The target is an HTH LytTR-type domain-containing protein from Bacteroidota.

Target sequence: METNLHKNASIKLAGKKKVNPAQVLYLKADVNYTEVFLQDGEKLLVSKTLKELEKRFSCYDFFRTHKSYMVNLNFVTGYQIHEGLLVKLQEDHQVSLSRRRKEIFLDTVSKFLKAG

Starting binder sequence: VNLPGKRLRRVRLVKQGYRKRPPAYVPPYRRVLIFAFEYEDENGNEWVEFTYIDVEGYSEEEIERIIREVLSLAQ

Co-folded model of the target and the binder:
């Protein structure tokens, strides 16, 4: 078990709220706040935009699939690429994938899966 | 092999090697096979699912047999 780099990882979200990025399934933008969905089913509400939070997650394996969504690539289980572009996540979650981000996403996922 | 409302069109081998951070059902830093299962629904939509198989400790011959068997699941 050699995950020391991420074992104690903590991202400051807003105020005193922090999260271990390994526990984050995806983030969802909602007007003036962001919902942070954890793999245990808990949801955190954060008074920061997804754009601002994206910078704080930039050194982890997260991908902005859509203006409203950013996903943890470690939890991607599949995708749909015809009508209704979707990224599938563990526990039957799905988020939107924008047309502009489609080709980049497919390339990123392929490289992510092939990486050691 | 088909899911309800979807037909398996193709299976691809994405990776044969070590994976640092696999899904929870596979221990980390194990030798794995990663397959992409490509389905088509009745409307022509494409769906893709990724599957990991832990092959740590398997011989090269056993791994080759597993690959052939999984790839053959598509018609």
């Amino acid at each position: 078990m050699e995950t020391n780099l991420h074992k104690n990882a903590s991202i400051k979200l807003a105020g005193k709220k922090k999260v271990n990025p390994a526990q984050v399934l995806y983030l969802k933008a909602d007007v003036n706040y962001t919902e942070v969905f954890l793999q245990d089913g808990e949801k955190l509400l954060v008074s920061k935009t997804l754009k601002e939070l994206e910078k704080r997650f930039s050194c982890y394996d997260f991908f902005r699939t859509h203006k409203s969504y950013m996903v943890n690539l470690n939890f991607v289980t599949g995708y749909q690429i015809h009508e209704g572009l979707l990224v599938k996540l563990q526990e039957d979650h799905q988020v939107s994938l924008s047309r502009r981000r489609k080709e980049i996403f497919l390339d990123t996922v392929s490289k992510f899966l092939k990486a050691g | 092999v088909n899911l309800p409302g979807k037909r398996l069109r193709r299976v691809r081998l994405v990776k044969q090697g070590y994976r640092k951070r696999p899904p929870a059902y596979v221990p980390p830093y194990r030798r794995v096979l990663i397959f992409a299962f490509e389905y088509e629904d009745e409307n022509g939509n494409e769906w893709v699912e990724f599957t990991y198989i832990d092959v740590e400790g398997y011989s090269e011959e056993e791994i080759e047999r597993i690959i052939r068997e999984v790839l053959s699941l598509a018609q």

Nothing here is measured: all structures and outcomes are computed predictions.

## Mutant 1: Y52H

Tyr52, on the binder's third strand, only grazes target Leu113. Does the Y52H mutant bind more tightly than the starting design?

Prediction: No, less tightly. His52 has no stable target contact, and the binder shifts position. Binder Lys15 gains a hydrogen bond to the backbone of target Ala115, while binder Arg19 stops packing against target Phe112. The smaller, more polar ring may be a poorer neighbour for leucine.

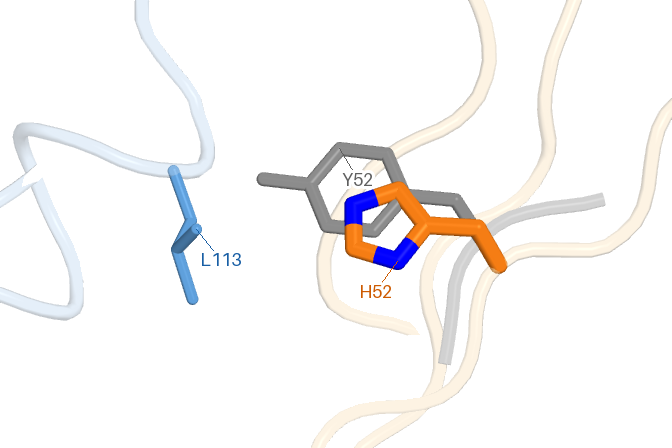
Y52H beside target Leu113, with the old side chain gray, the new one orange and target residues blue. In every panel, a dashed line is a polar contact in that particular model; the description keeps to bonds found in a majority of the models.

## Mutant 2: V48I

Binder Val48, on the third strand, rests against target Tyr79, and their backbones share a hydrogen bond. Does binding survive V48I intact?

Prediction: No, modelled binding weakens. Ile48 keeps both interactions, and binder Glu46 adds contact with target His82, so the contacts do not explain the decline.

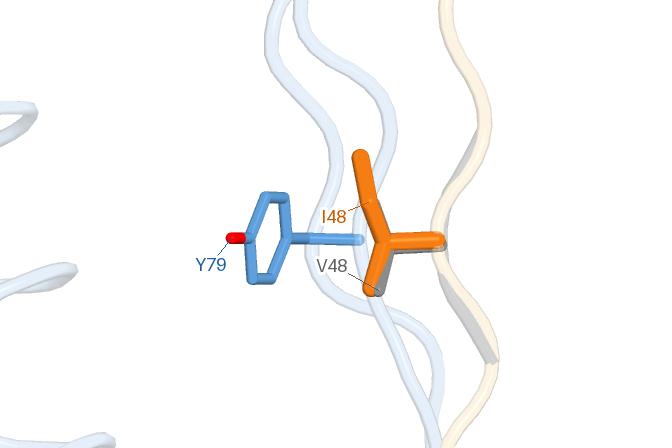
V48I beside target Tyr79.

## Mutant 3: K20R

Lys20, in a binder loop, forms a backbone-to-backbone hydrogen bond with target Gly116. What does K20R do to binding?

Prediction: It leaves binding about the same, and Lys20 stays. Arg20 merely brushes Gly116, and binder Arg19 loses its packing against target Phe112. New contacts may compensate: binder Arg21 and Pro23 meet target Asn4 and Phe112 respectively, and binder Ala24 pairs its backbone with target Asn74.

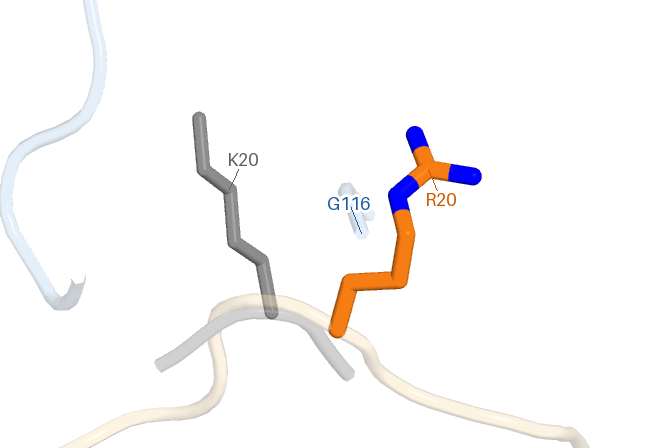
K20R beside target Gly116.

## Mutant 4: W47S

Trp47, on the binder's third strand, lies against target Gln80 and Lys88. How does W47S affect recognition of the target?

Prediction: Recognition looks essentially the same, and Trp47 stays. Ser47 touches only Gln80, and the binder shifts, bringing its Lys6 near the likewise positive target Lys88. The large ring appears dispensable here.

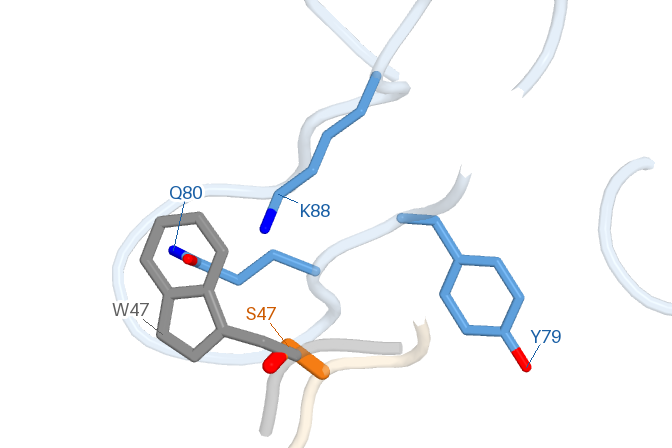
W47S with target Tyr79, Gln80 and Lys88.

## Mutant 5: R21E

Binder loop residue Arg21 touches target His6 and hydrogen-bonds to it. Does R21E give the target a stronger partner than the best design so far?

Prediction: No, a weaker one. The binder can no longer be placed reliably, so its new contacts are unknown. A negative charge may be unwelcome at this part of the target.

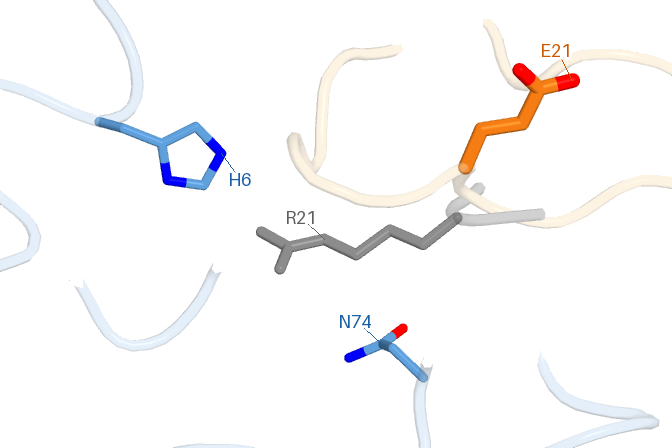
R21E with target His6 and Asn74.

## Mutant 6: N45I

Asn45, on the binder's third strand, contacts target His82 and Glu83 and hydrogen-bonds to the latter's backbone. Does the N45I mutant bind more tightly than the best design so far?

Prediction: No, less tightly. Ile45 exchanges those interactions for contact with target Gln80. Its hydrocarbon side chain cannot form hydrogen bonds, which probably costs it the hold on this target loop.

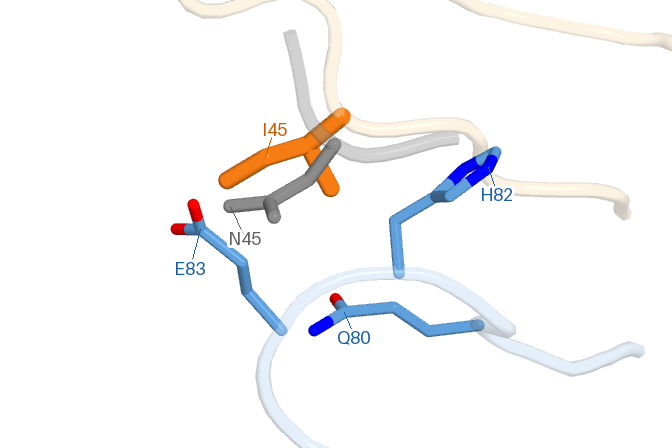
N45I with target Gln80, His82 and Glu83.

## Mutant 7: V48L

Binder Val48 meets target Tyr79 through both packing and backbone pairing. Does binding survive V48L intact?

Prediction: No, computed binding weakens sharply, and no reliable arrangement of the complex emerges. With isoleucine also unfavorable, the site may have little room beyond valine. Leucine additionally lacks the branch next to the backbone that suits strands, which could explain its larger penalty.

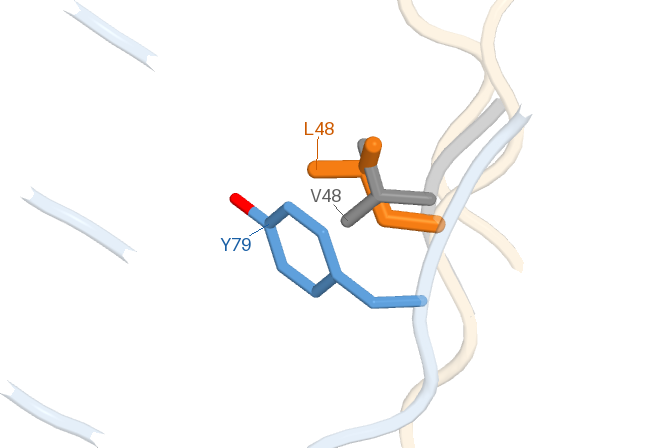
V48L beside target Tyr79.

## Mutant 8: K15E

Lys15, on the binder's first strand, lies against target Lys114 and hydrogen-bonds to its backbone. What does K15E do to binding?

Prediction: It impairs binding, and the binder's placement becomes uncertain. Lysine can donate hydrogen bonds to the carbonyl oxygens exposed at the end of a helix, where target Lys114 sits. Glutamate cannot, and may be repelled by them.

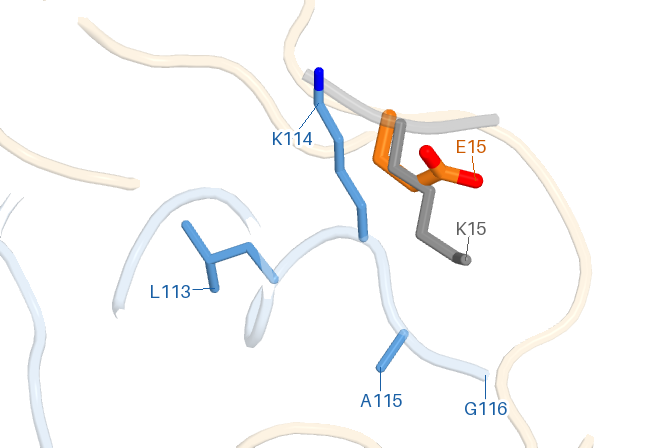
K15E with target Leu113, Lys114, Ala115 and Gly116.

## Mutant 9: E46Q

Glu46, on the binder's third strand, pairs its backbone with target Ile81 and packs against it. How does E46Q affect recognition?

Prediction: Recognition is essentially unchanged, and Glu46 stays. Gln46 preserves both interactions, suggesting that backbone pairing and shape matter more here than charge.

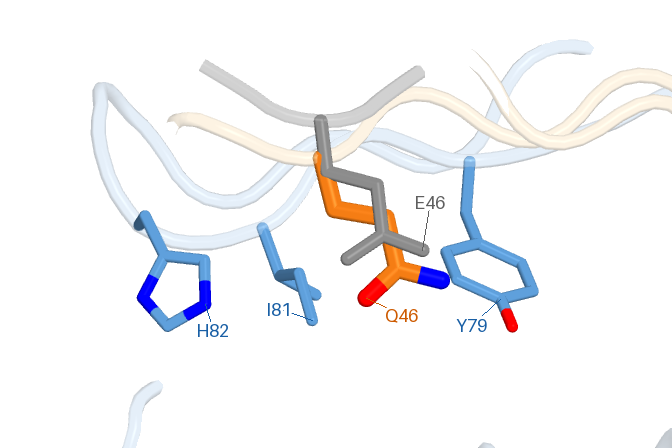
E46Q with target Tyr79, Ile81 and His82.

## Mutant 10: I34R

Ile34, on the binder's second strand, makes glancing contact with target Leu113. Does I34R give the target a stronger partner?

Prediction: No, a much weaker one, with no dependable placement on the target. Arginine probably puts a charge into a nonpolar patch, disturbing the interface or the binder's own fold.

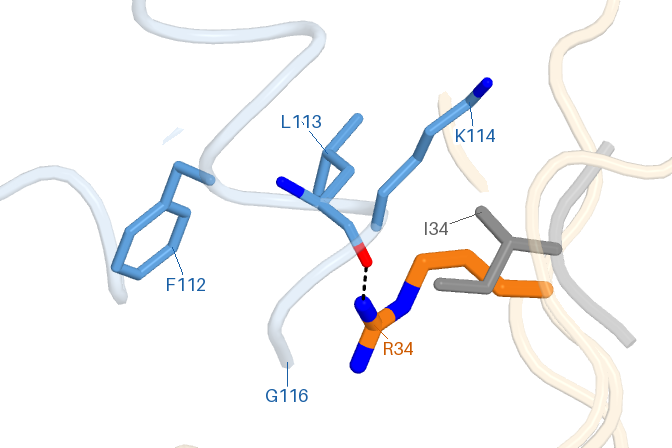
I34R with target Phe112, Leu113, Lys114 and Gly116.

## Mutant 11: R21H

Binder Arg21 reaches from its loop to touch and hydrogen-bond with target His6. Does the R21H mutant bind more tightly than the best design so far?

Prediction: No, about as tightly, so the mutation is not kept. His21 rests against target Leu5 instead. The His6 bond thus seems optional, and glutamate's penalty more likely comes from its charge.

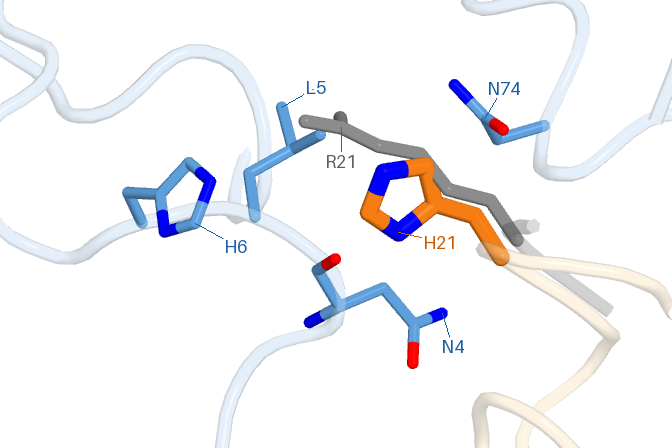
R21H with target Asn4, Leu5, His6 and Asn74.

## Mutant 12: I34F

Binder Ile34 only just reaches target Leu113 from the second strand. Does binding survive I34F intact?

Prediction: Yes, intact but no better, so Ile34 stays. Phe34 packs against Leu113, and binder Ala24 gains contact with target Asn74 and Phe75, including a backbone hydrogen bond to the former. However, binder Val14 and Arg19 lose their packing against target Leu113 and Phe112 respectively. These changes may cancel, and the position seems to accept nonpolar bulk better than arginine's charge.

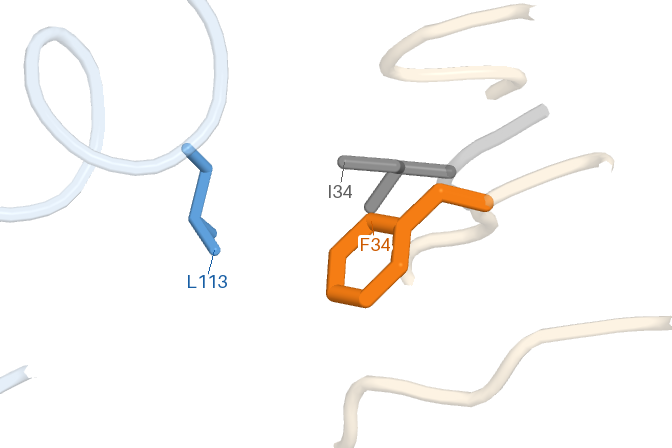
I34F beside target Leu113.

## Mutant 13: R19K

Arg19, on the binder's first strand, hydrogen-bonds to the backbones of target Phe112, Leu113 and Ala115 and packs against the first two. What does R19K do to binding?

Prediction: It greatly enhances modelled binding, and this mutant becomes the best design so far. Lys19 keeps the hydrogen bonds without the packing, while binder Tyr18 gains contact with target Gly116. Lysine's compact charged tip may fit the carbonyls at the end of the target helix better than arginine's broad, flat group.

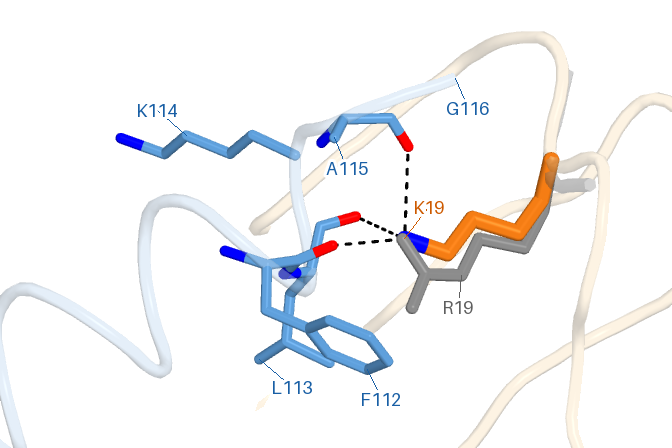
R19K with target Phe112, Leu113, Lys114, Ala115 and Gly116.

## Mutant 14: R21N

With R19K in place, binder loop residue Arg21 touches target Leu5 and His6, hydrogen-bonds to His6 and forms a salt bridge with target Asp61. How does adding R21N affect recognition?

Prediction: Recognition improves, and R19K+R21N is carried forward. Asn21 only skims target Asn74, but target Gln80 gains packing from binder Asn45 and a hydrogen bond from binder Trp47. A small neutral residue may let the third strand settle better, though the local contacts alone do not explain the gain.

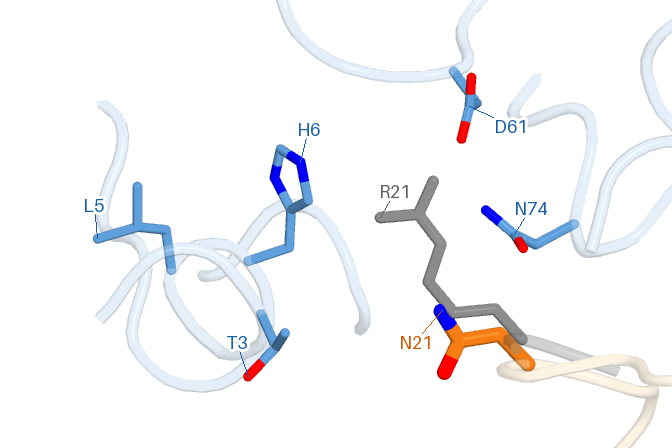
R21N with target Thr3, Leu5, His6, Asp61 and Asn74.

## Mutant 15: Y29D

Tyr29, on the binder's second strand, has no lasting target contact in the best design so far. Does Y29D give the target a stronger partner?

Prediction: No, a far weaker one. Asp29 makes no lasting contact either. Target Leu113 loses its hydrogen bond from binder Lys19 and its packing with binder Ile34, and binder Lys20 loses its backbone bond to target Gly116. New packing, of Lys19 against Leu113 and binder Pro23 against target Asn74 and Phe112, does not make up for this. Aspartate suits strands poorly and may distort the sheet supporting the interface.

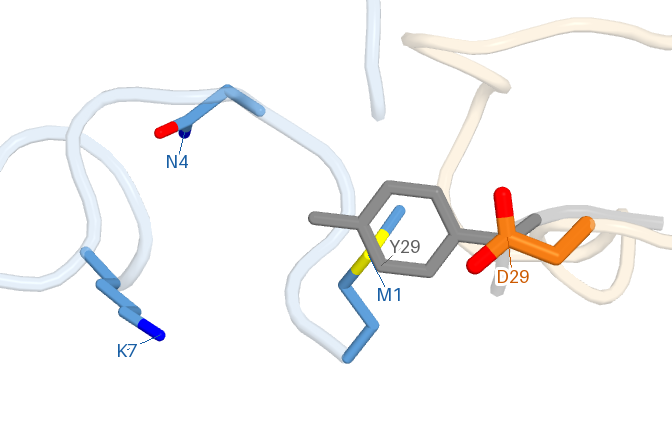
Y29D with target Met1, Asn4 and Lys7.

## Mutant 16: K15D

Binder Lys15, on the first strand, still touches target Lys114 and bonds to its backbone. Does the K15D mutant bind more tightly than the best design so far?

Prediction: No, far less tightly. Asp15 keeps the packing but loses the hydrogen bond, and binder Lys19 swaps its bond to the backbone of target Phe112 for one to Lys114. As with glutamate, negative charge probably suits this helix end poorly.

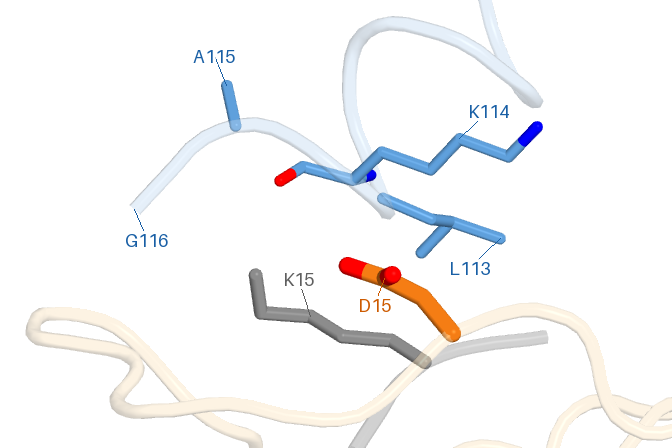
K15D with target Leu113, Lys114, Ala115 and Gly116.

## Mutant 17: F50L

Phe50, on the binder's third strand, pairs its backbone with target Thr77 and packs against target Thr77, Gly78, Tyr79, Val109 and Leu113. Does binding survive F50L intact?

Prediction: No, computed binding weakens greatly. Leu50 retains the backbone bond but touches only Thr77 and Leu113. Binder Asn45 also loses its contacts with target Gln80 and Glu83. Leucine seems too small to span the surface between the target's strand and helix.

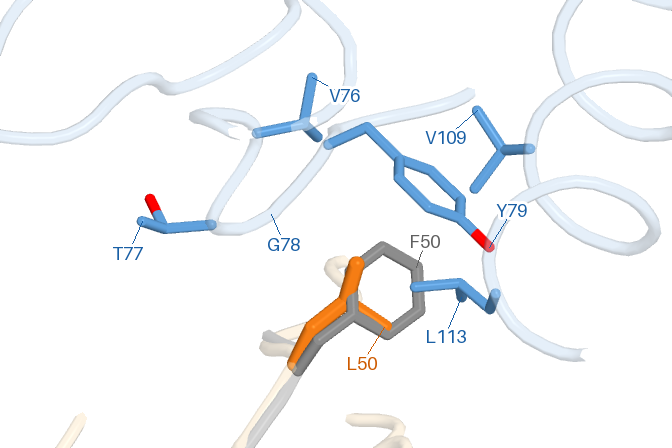
F50L with target Val76, Thr77, Gly78, Tyr79, Val109 and Leu113.

## Which design comes out best?

The overall best is R19K+R21N, which has a confidently modelled interface and is predicted to bind far better than the starting design.

Final binder sequence: VNLPGKRLRRVRLVKQGYKKNPPAYVPPYRRVLIFAFEYEDENGNEWVEFTYIDVEGYSEEEIERIIREVLSLAQ

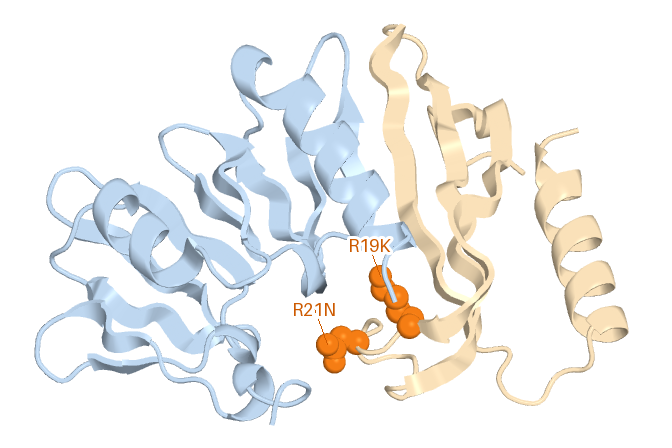
The final complex, with the target pale blue, the binder pale orange and the side chains changed by R19K+R21N as orange spheres.

## What does this target want from a binder?

The predictions favor a binder strand whose positions 46, 48 and 50 pair with the backbones of target Ile81, Tyr79 and Thr77. Along that strand, they prefer phenylalanine at 50 to reach target Val109 and Leu113, compact valine at 48, and hydrogen-bonding asparagine at 45 for the target loop around Glu83. Binder positions 46 and 47 are more forgiving, accepting glutamine and serine respectively.

At the end of the target helix, the predictions favor lysines at binder positions 15 and 19, donating hydrogen bonds to the target backbone from Phe112 to Ala115. Binder Val14, Ile34 and Tyr52 supply a largely nonpolar surface for target Leu113. With Lys19 present, small neutral asparagine is preferred to arginine at binder position 21, despite touching less of the target.

The predictions argue against acidic residues at binder positions 15 and 21, arginine at 34, isoleucine at 45, larger aliphatic side chains at 48, leucine at 50 and histidine at 52. They also favor tyrosine over aspartate at 29, where a residue with no lasting target contact may still hold the interface in shape.